# Editing an antibody Fv against a GreA/GreB domain protein

The surface this antibody covers includes the side of a strand, a neighbouring loop, and a stretch near the C-terminus that runs from strand through loop into helix. It belongs to a transcription elongation factor GreA/GreB C-terminal domain-containing protein from Candidatus Omnitrophota.

Target sequence: MCIIKKSDYRRIKELIIGYEAGSFPDRQTKKRILFLKEKLNKAKKVDDASLGLVDIVYLNSAVRFKNISTAEEKEYLFVIPKIECKELGRVSVLSNLGIALLGHKKGDTVEVKEFDGSKYSVQILKIQPTSELWIKRLEQYI

Starting Fv: VH: EVQLVESGGGLVQPGGSLRLSCAASGFTFSDSAMVWVRQAPGKGLEWVAFIGDDGRSTYYADTMKGRFTISRDNSKNTLYLQMNSLRAEDTAVYYCTRDNLDTELLDVWGQGTLVTVSS VL: DIQMTQSPSSLSASVGDRVTITCSASSSVKPVYWYQQKPGKSPKPWIYRTSNLESGVPSRFSGSGSGTDFTLTISSLQPEDFATYYCQHYKLFRRTFGQGTKVEIK

A model of the two together, with the target as the first chain:
Amino acid sequence: MCIIKKSDYRRIKELIIGYEAGSFPDRQTKKRILFLKEKLNKAKKVDDASLGLVDIVYLNSAVRFKNISTAEEKEYLFVIPKIECKELGRVSVLSNLGIALLGHKKGDTVEVKEFDGSKYSVQILKIQPTSELWIKRLEQYI
Amino acid sequence: EVQLVESGGGLVQPGGSLRLSCAASGFTFSDSAMVWVRQAPGKGLEWVAFIGDDGRSTYYADTMKGRFTISRDNSKNTLYLQMNSLRAEDTAVYYCTRDNLDTELLDVWGQGTLVTVSS
Amino acid sequence: DIQMTQSPSSLSASVGDRVTITCSASSSVKPVYWYQQKPGKSPKPWIYRTSNLESGVPSRFSGSGSGTDFTLTISSLQPEDFATYYCQHYKLFRRTFGQGTKVEIK
Repeated sequence: MCIIKKSDYRRIKELIIGYEAGSFPDRQTKKRILFLKEKLNKAKKVDDASLGLVDIVYLNSAVRFKNISTAEEKEYLFVIPKIECKELGRVSVLSNLGIALLGHKKGDTVEVKEFDGSKYSVQILKIQPTSELWIKRLEQYI
Repeated sequence: EVQLVESGGGLVQPGGSLRLSCAASGFTFSDSAMVWVRQAPGKGLEWVAFIGDDGRSTYYADTMKGRFTISRDNSKNTLYLQMNSLRAEDTAVYYCTRDNLDTELLDVWGQGTLVTVSS
Repeated sequence: DIQMTQSPSSLSASVGDRVTITCSASSSVKPVYWYQQKPGKSPKPWIYRTSNLESGVPSRFSGSGSGTDFTLTISSLQPEDFATYYCQHYKLFRRTFGQGTKVEIK
């Protein structure tokens, strides 16, 4: 069972609405949006204040994780698509990895399924906040 | 004039503690992320810690894990570094710096304050 | 854990020489950043995102590279370019500096 902050639920729904109302998305983006919609529908929505004690992946969190097969550790900040920059460690919350990790807890092992049918598992090691003001400024600048 | 001024350095024995301060002026401190960088005498630069504009997000170099705490007081335009369990290898000039959102460079540097850890 | 290794550690060159400093990462990185530090002074921001000059940086400086190998080039060395240059990796607010390259005038 995934847990999603109500503020994240609202923000991600706004992103989906924007994609569906705006530019015609490519085939892979369409598949990701459909999967994300189903995940949002099934997730337990909780008030932001009630999450102070639960270590879950949320929008604008920095997540350190380990690929189970390779033991390789990576750390990404999961952001809205507009400010994605993988070179700087920012990955879209709408990516396959982002959608898979969203709402999962520290310590969880999560399967990530790629469009080519390949899959791999990651274990969530650490979740850290970032500055909301810094994120907002970055979103407005770009 | 944008300015950062560090203070609080000095001689301290191994195992001791020291608190560094950095006074900021000439810009809106509460809108800026801040960083500490150190440089051992005759050596290169080493990143120490990062703090976000509101003080809630903090990141540390692995070598400082658990011993150093970065903090800020936005009402006083002041950045802090609390250093505990000091070791000889912590001897360095400590620089207060500002993180530039547009470029990711550390764009403003103070003059540095020297911390010497010696018996 | 990314290591940044600069080469050479120091070099001597004459005014007017073309100088190239390299920065090698232990694994693929992108982009990198450069700082200049003169003796007794604090570092100055110099190049961001591999190839963009910070305001006030002379056009004789350039940066390039990809993957694991990056360079800072001075096309015609001037007396004021005597300094130590540091490359830096940036990811998610974390920074790793190279050990520095000291440029001396012959």

Numbering is sequential along each chain and follows no antibody scheme. At the start, CDR-L3 lies against the target strand Glu75 to Leu77 and shares the loop around Leu88 with CDR-L1. CDR-H2 follows target Gln128 to Leu133, and CDR-H3 meets the helix bearing Trp134 and Arg137. Every structure and binding effect here is computed, not measured in an experiment.

Each step edits the working design, meaning the best one so far. Binder residues are marked VH or VL.

## Step 1: VH L101P

VH Leu101, in CDR-H3, rests against target Trp134, Arg137 and Leu138. The binder carrying L101P is predicted to outperform the starting design, and the edit is kept. Proline retains Trp134 and Arg137 but gives up Leu138, while VH Asp99 gains a hydrogen bond to Trp134. Proline restricts the backbone, so it may hold the loop in a shape that suits the helix.

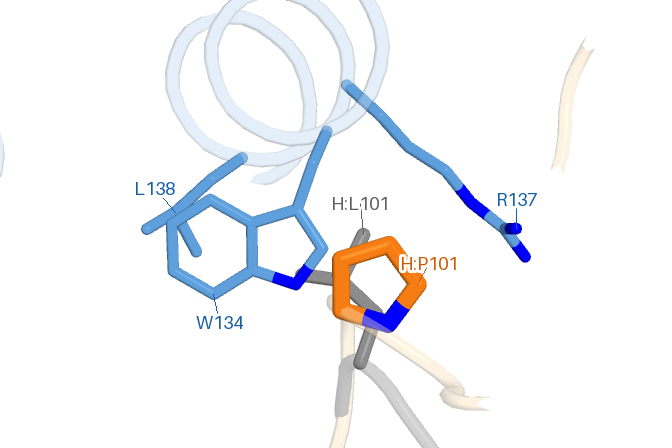
VH L101P beside target Trp134, Arg137 and Leu138, with the old side chain gray, the new one orange and target residues blue. In every panel, a dashed line is a polar contact in that particular model; some don't hold up in repeat predictions, and the text doesn't count them.

## Step 2: VH P101V

VH Pro101 touches target Trp134 and Arg137. In the model, the P101V variant seems to bind less strongly than the working design, so proline stays. Valine is similar in size and reaches the same residues, which suggests that the ring's backbone constraint makes the difference.

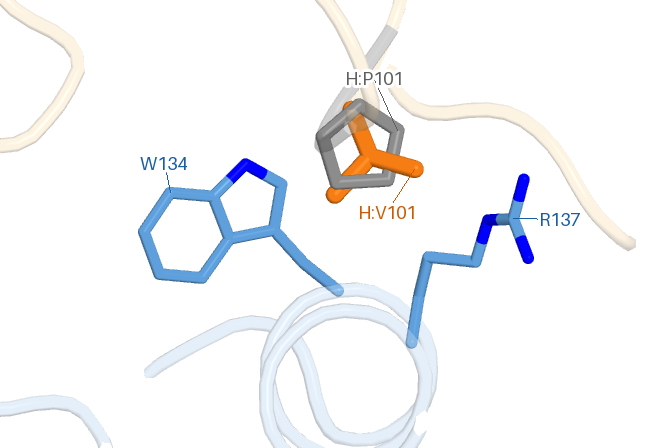
VH P101V with target Trp134 and Arg137.

## Step 3: VH D99S

VH Asp99, also in CDR-H3, hydrogen bonds to target Trp134. Predicted binding deteriorates after D99S, and aspartate is retained. Serine makes no lasting contact, probably being too short. VH Pro101 also loses Trp134, VH Ser57 its hydrogen bond to the target Pro129 backbone, and VL Lys91 its contact with target Leu88, hinting at a shift across the interface.

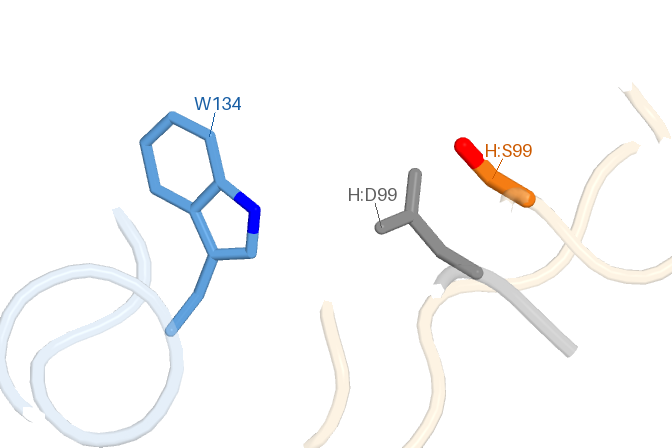
VH D99S with target Trp134.

## Step 4: VL L92Y

VL Leu92, in CDR-L3, nestles against target Glu75, Tyr76 and Leu77 and forms a backbone-to-backbone hydrogen bond with Leu88. What L92Y produces is far weaker predicted binding, so it is dropped. The model no longer places the antibody reliably, leaving no new contacts to interpret. A long, rigid aromatic side chain may not fit against this strand.

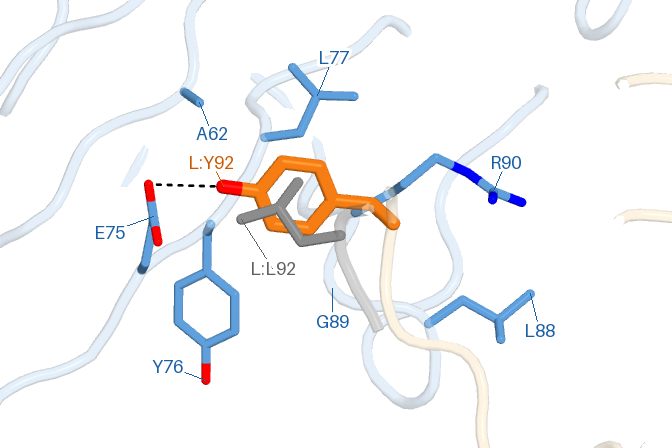
VL L92Y with target Glu75, Tyr76, Leu77 and Leu88.

## Step 5: VH D53W

Consider D53W in CDR-H2, where VH Asp53 hydrogen bonds to target Ser131 and touches Leu133. Computed affinity is sharply lowered, and the working design stands. No dependable binding geometry emerges. A small carboxylate suits a hydroxyl partner near the start of a helix, and tryptophan plausibly both removes that pairing and crowds the site.

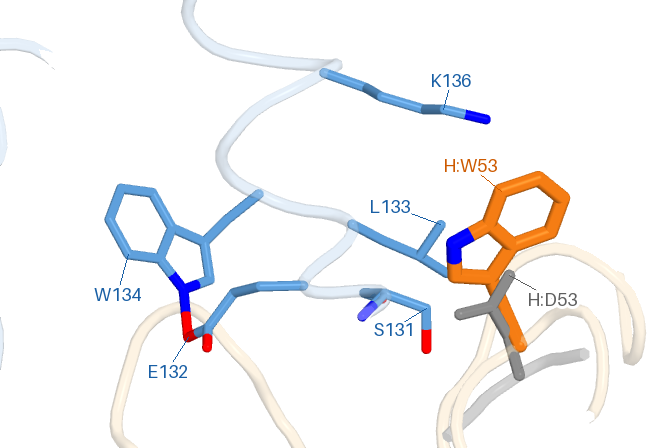
VH D53W with target Ser131, Glu132 and Leu133.

## Step 6: VH G52Q

VH Gly52, in CDR-H2, only grazes target Ser131. If G52Q is introduced, the predicted verdict is a large improvement, and the edit joins L101P in the working design.

Glutamine itself merely brushes Thr130 and Ser131, but its neighbours change partners. VH Arg56 gains target Pro129, VH Ser57 moves from target Thr130 to Gln128, VH Tyr59 moves from target Gln128 to Glu75, and VH Asp53 leaves target Leu133. The benefit therefore looks indirect, perhaps a reseating of CDR-H2 along the target.

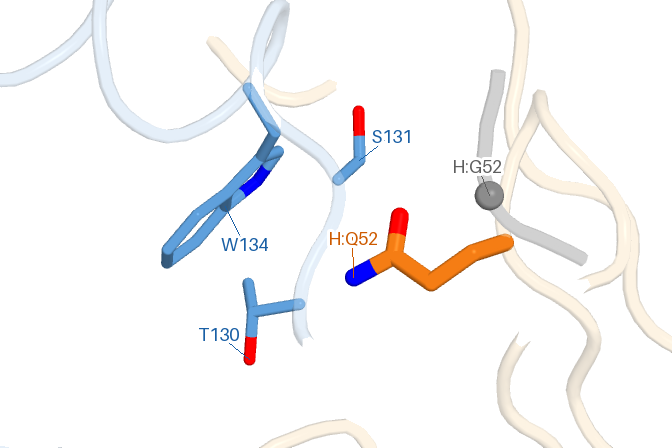
VH G52Q with target Thr130, Ser131 and Trp134.

## Step 7: VL P31G

VL Pro31, in CDR-L1, leans on target Leu88. With P31G, the binder outperforms the working design in modelled binding, and this edit is carried forward too. Glycine has no steady contact, but adjacent VL Lys30 now reaches target Cys85 and Leu88. A freer backbone may let the lysine settle against that loop.

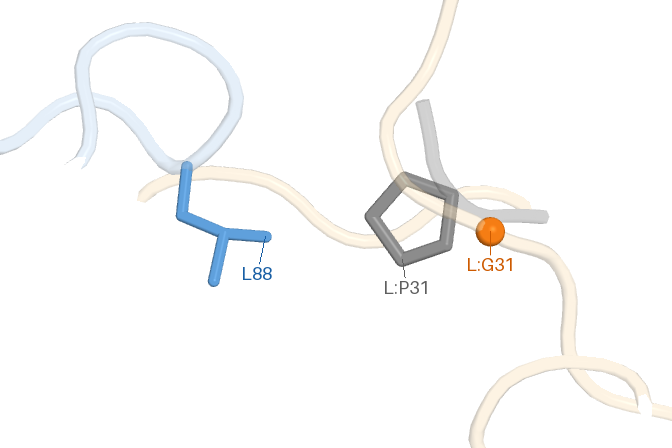
VL P31G with target Leu88.

## Step 8: VH P101I

In the current working design, VH Pro101 contacts just target Arg137. The P101I variant appears to bind less strongly in the prediction and is set aside. Isoleucine reaches Leu133 and Trp134 as well as Arg137, so lost contact cannot explain the result. As with valine, the likelier cost is in loop shape.

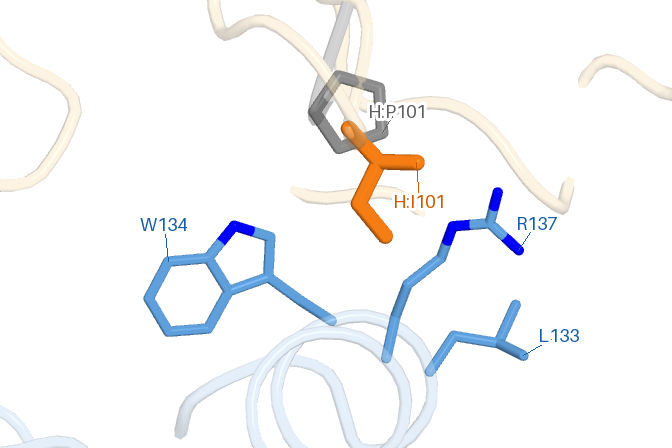
VH P101I with target Leu133, Trp134 and Arg137.

## Step 9: VH R56K

VH Arg56, in CDR-H2, lies against target Pro129. Computed binding remains comparable after R56K, and the working design keeps arginine. Lysine only skims Gln128 and Pro129. Close contact here seems dispensable, at least while the side chain stays long and positive.

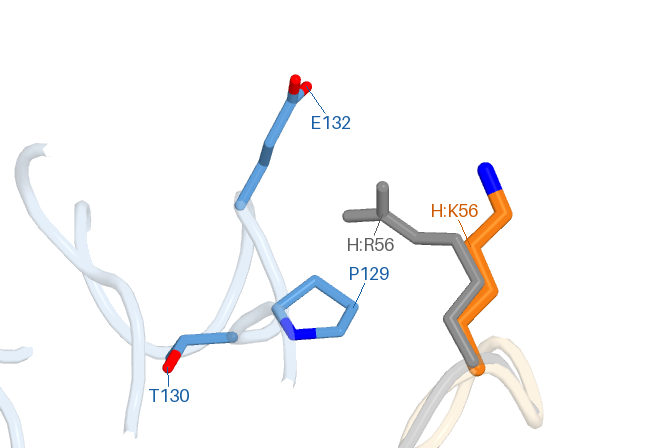
VH R56K with target Pro129, Thr130 and Glu132.

## Step 10: VL L92R

VL Leu92 still sits on target Glu75 to Leu77, its backbone bonded to Leu88. L92R produces much weaker binding in the model and is discarded. The complex has no trustworthy arrangement. Although Glu75 offers an opposite charge, arginine is probably too long and polar for a place that accommodates leucine.

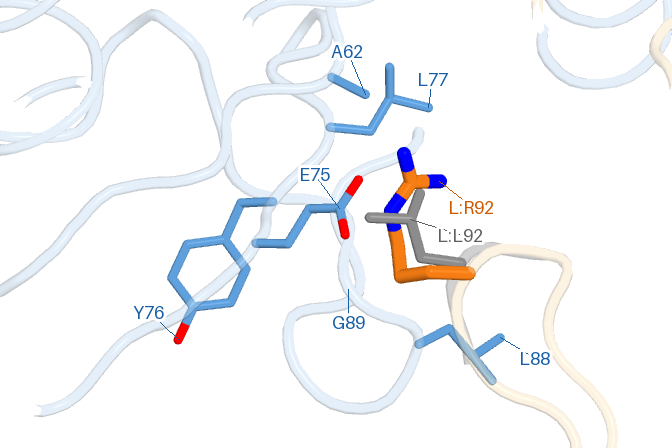
VL L92R with target Glu75, Tyr76, Leu77 and Leu88.

## Step 11: VH Y59S

Take Y59S, which replaces the CDR-H2 ring lying against target Glu75. Relative to the working design, predicted affinity is greatly lowered, so VH Tyr59 stays. The antibody's position on the target becomes uncertain. Serine keeps a hydroxyl but lacks the ring's reach and broad surface, which are presumably what this site needs.

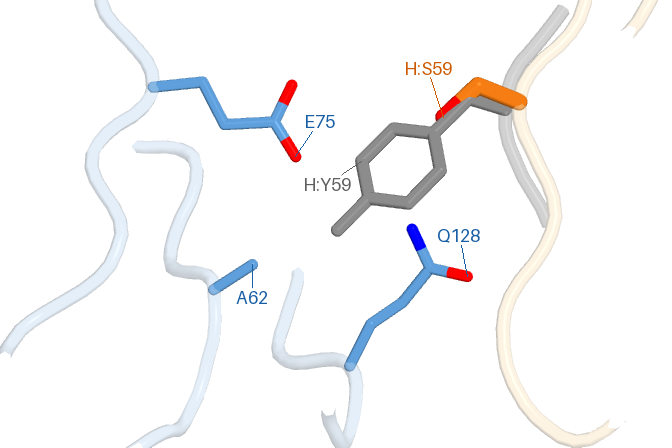
VH Y59S with target Ala62, Glu75 and Gln128.

## Step 12: VH P101L

This edit returns VH Pro101, which touches target Arg137, to the starting residue. Once P101L is introduced, the computed verdict is severe impairment, and proline remains. Leucine contacts Leu133, Trp134 and Arg137, so wider coverage of the helix again fails to help. The edits adopted since step 1 may rely on the loop shape that proline sets.

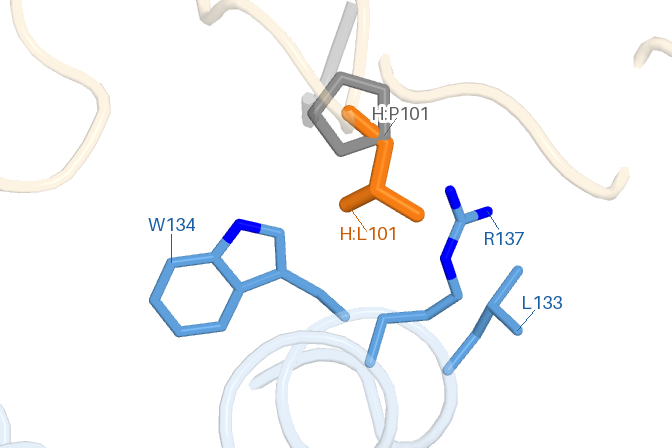
VH P101L with target Leu133, Trp134 and Arg137.

## Step 13: VL R94K

VL Arg94, in CDR-L3, forms a salt bridge with target Glu75. The binder carrying R94K is predicted to match the working design, which stays unchanged. Lysine makes the same bridge, suggesting that positive charge matters more here than the shape of arginine's guanidinium group.

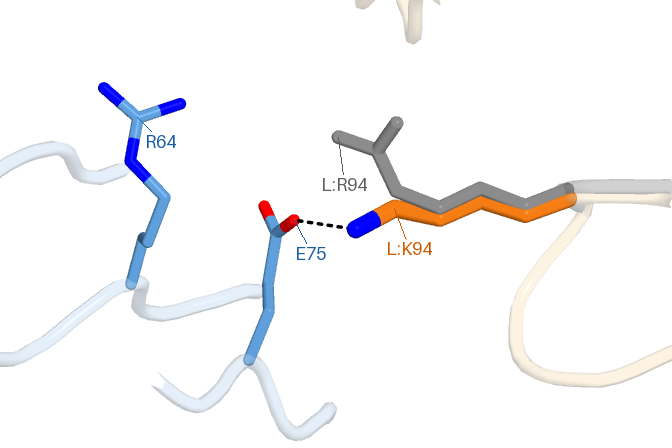
VL R94K with target Arg64 and Glu75.

## Step 14: VH Q52Y

VH Gln52 has only glancing contact with target Thr130 and Ser131. The Q52Y variant is expected to bind less strongly than the working design, so glutamine is kept.

Tyrosine presses against Thr130, Ser131 and Trp134, while VH Asp54 gains Ser131 and VH Asp99 regains a hydrogen bond to Trp134. However, VH Tyr59 slips from target Glu75 back to Gln128, VH Ser57 loses Gln128, and VL Lys30 loses target Leu88. The ring seems to win its contacts by partly undoing the arrangement from steps 6 and 7.

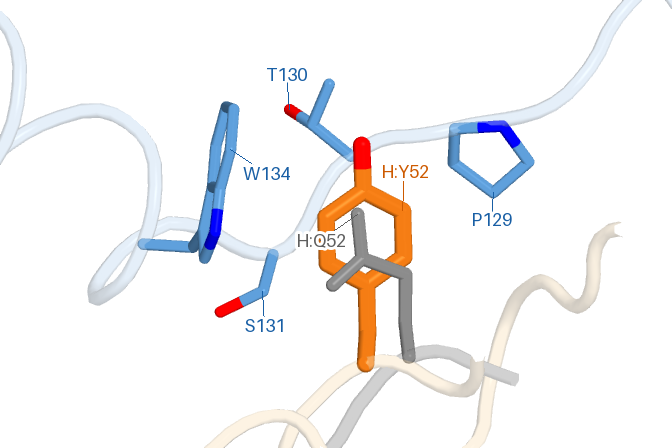
VH Q52Y with target Thr130, Ser131 and Trp134.

## Step 15: VL L92E

VL Leu92 covers target Glu75, Tyr76 and Leu77 and pairs with the Leu88 backbone. Modelled binding deteriorates steeply after L92E, and leucine stays. No convincing complex is found. Repulsion from Glu75 could contribute, but since tyrosine and arginine also fare badly, the simpler inference is that the site favors leucine's shape and nonpolar character.

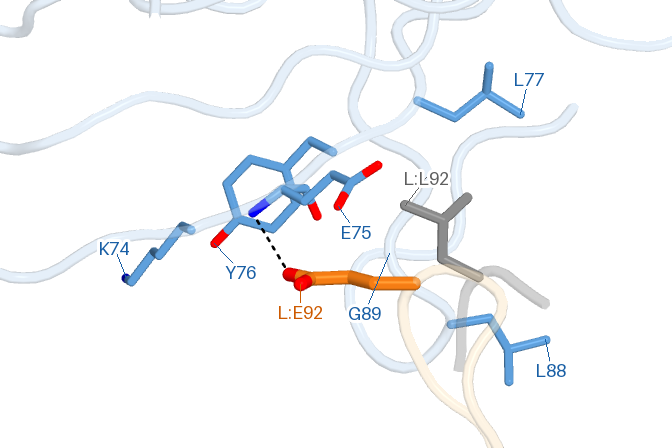
VL L92E with target Glu75, Tyr76, Leu77 and Leu88.

## Step 16: VL K91S

VL Lys91, in CDR-L3, stretches along target Glu87, Leu88 and Gly89. What K91S yields is weaker predicted binding, and it is not adopted. Serine keeps Leu88 and hydrogen bonds to the Glu87 backbone, but loses Gly89. The new bond apparently cannot replace lysine's long contact surface, or possibly its charge near Glu87.

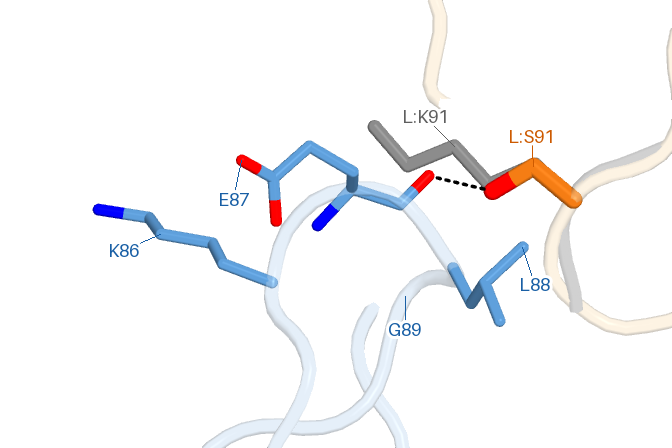
VL K91S with target Glu87, Leu88 and Gly89.

## What this target wants from a binder

The best design overall combines VH G52Q, VH L101P and VL P31G. It is predicted to bind far better than the start, with a confidently modelled interface.

Final Fv: VH: EVQLVESGGGLVQPGGSLRLSCAASGFTFSDSAMVWVRQAPGKGLEWVAFIQDDGRSTYYADTMKGRFTISRDNSKNTLYLQMNSLRAEDTAVYYCTRDNPDTELLDVWGQGTLVTVSS VL: DIQMTQSPSSLSASVGDRVTITCSASSSVKGVYWYQQKPGKSPKPWIYRTSNLESGVPSRFSGSGSGTDFTLTISSLQPEDFATYYCQHYKLFRRTFGQGTKVEIK

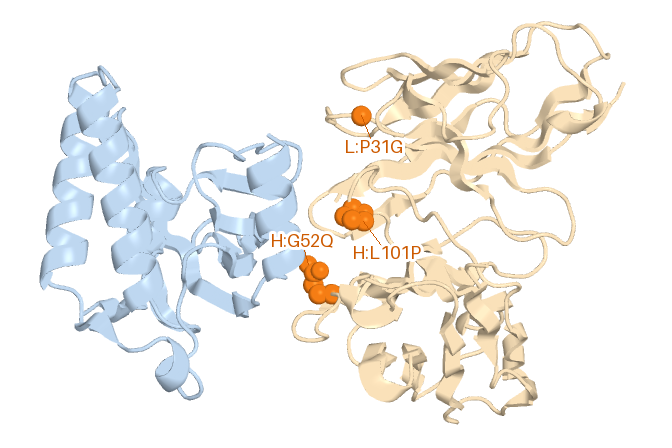
The whole final complex, with the target pale blue, the binder pale orange and side chains that differ from the start as orange spheres.

On the target's Glu75 to Leu77 strand, the predictions favor a compact hydrophobic leucine at VL 92, the ring of VH Tyr59, and either arginine or lysine at VL 94 to pair with Glu75. The target's Leu88 loop suits the long side chain of VL Lys91, and target Ser131 suits the small hydrogen bond acceptor VH Asp53. Aspartate is also preferred to serine at VH 99, although its bond to target Trp134 is absent from the final model. VH Asp31, Ser57 and Thr58 and VL Lys30 and Phe93 contact the target too, but no step tests them.

The gains appear to come mainly from positioning the loops, with rigid proline at VH 101, flexible glycine at VL 31 and glutamine at VH 52, all of which have little direct contact with the target.

The predictions disfavor charge or aromatic bulk at VL 92, large rings at VH 52 and 53, and shortening VH Tyr59 or VL Lys91 to serine. They also disfavor trading VH Pro101 for a branched hydrophobic residue, even one that touches more of the helix.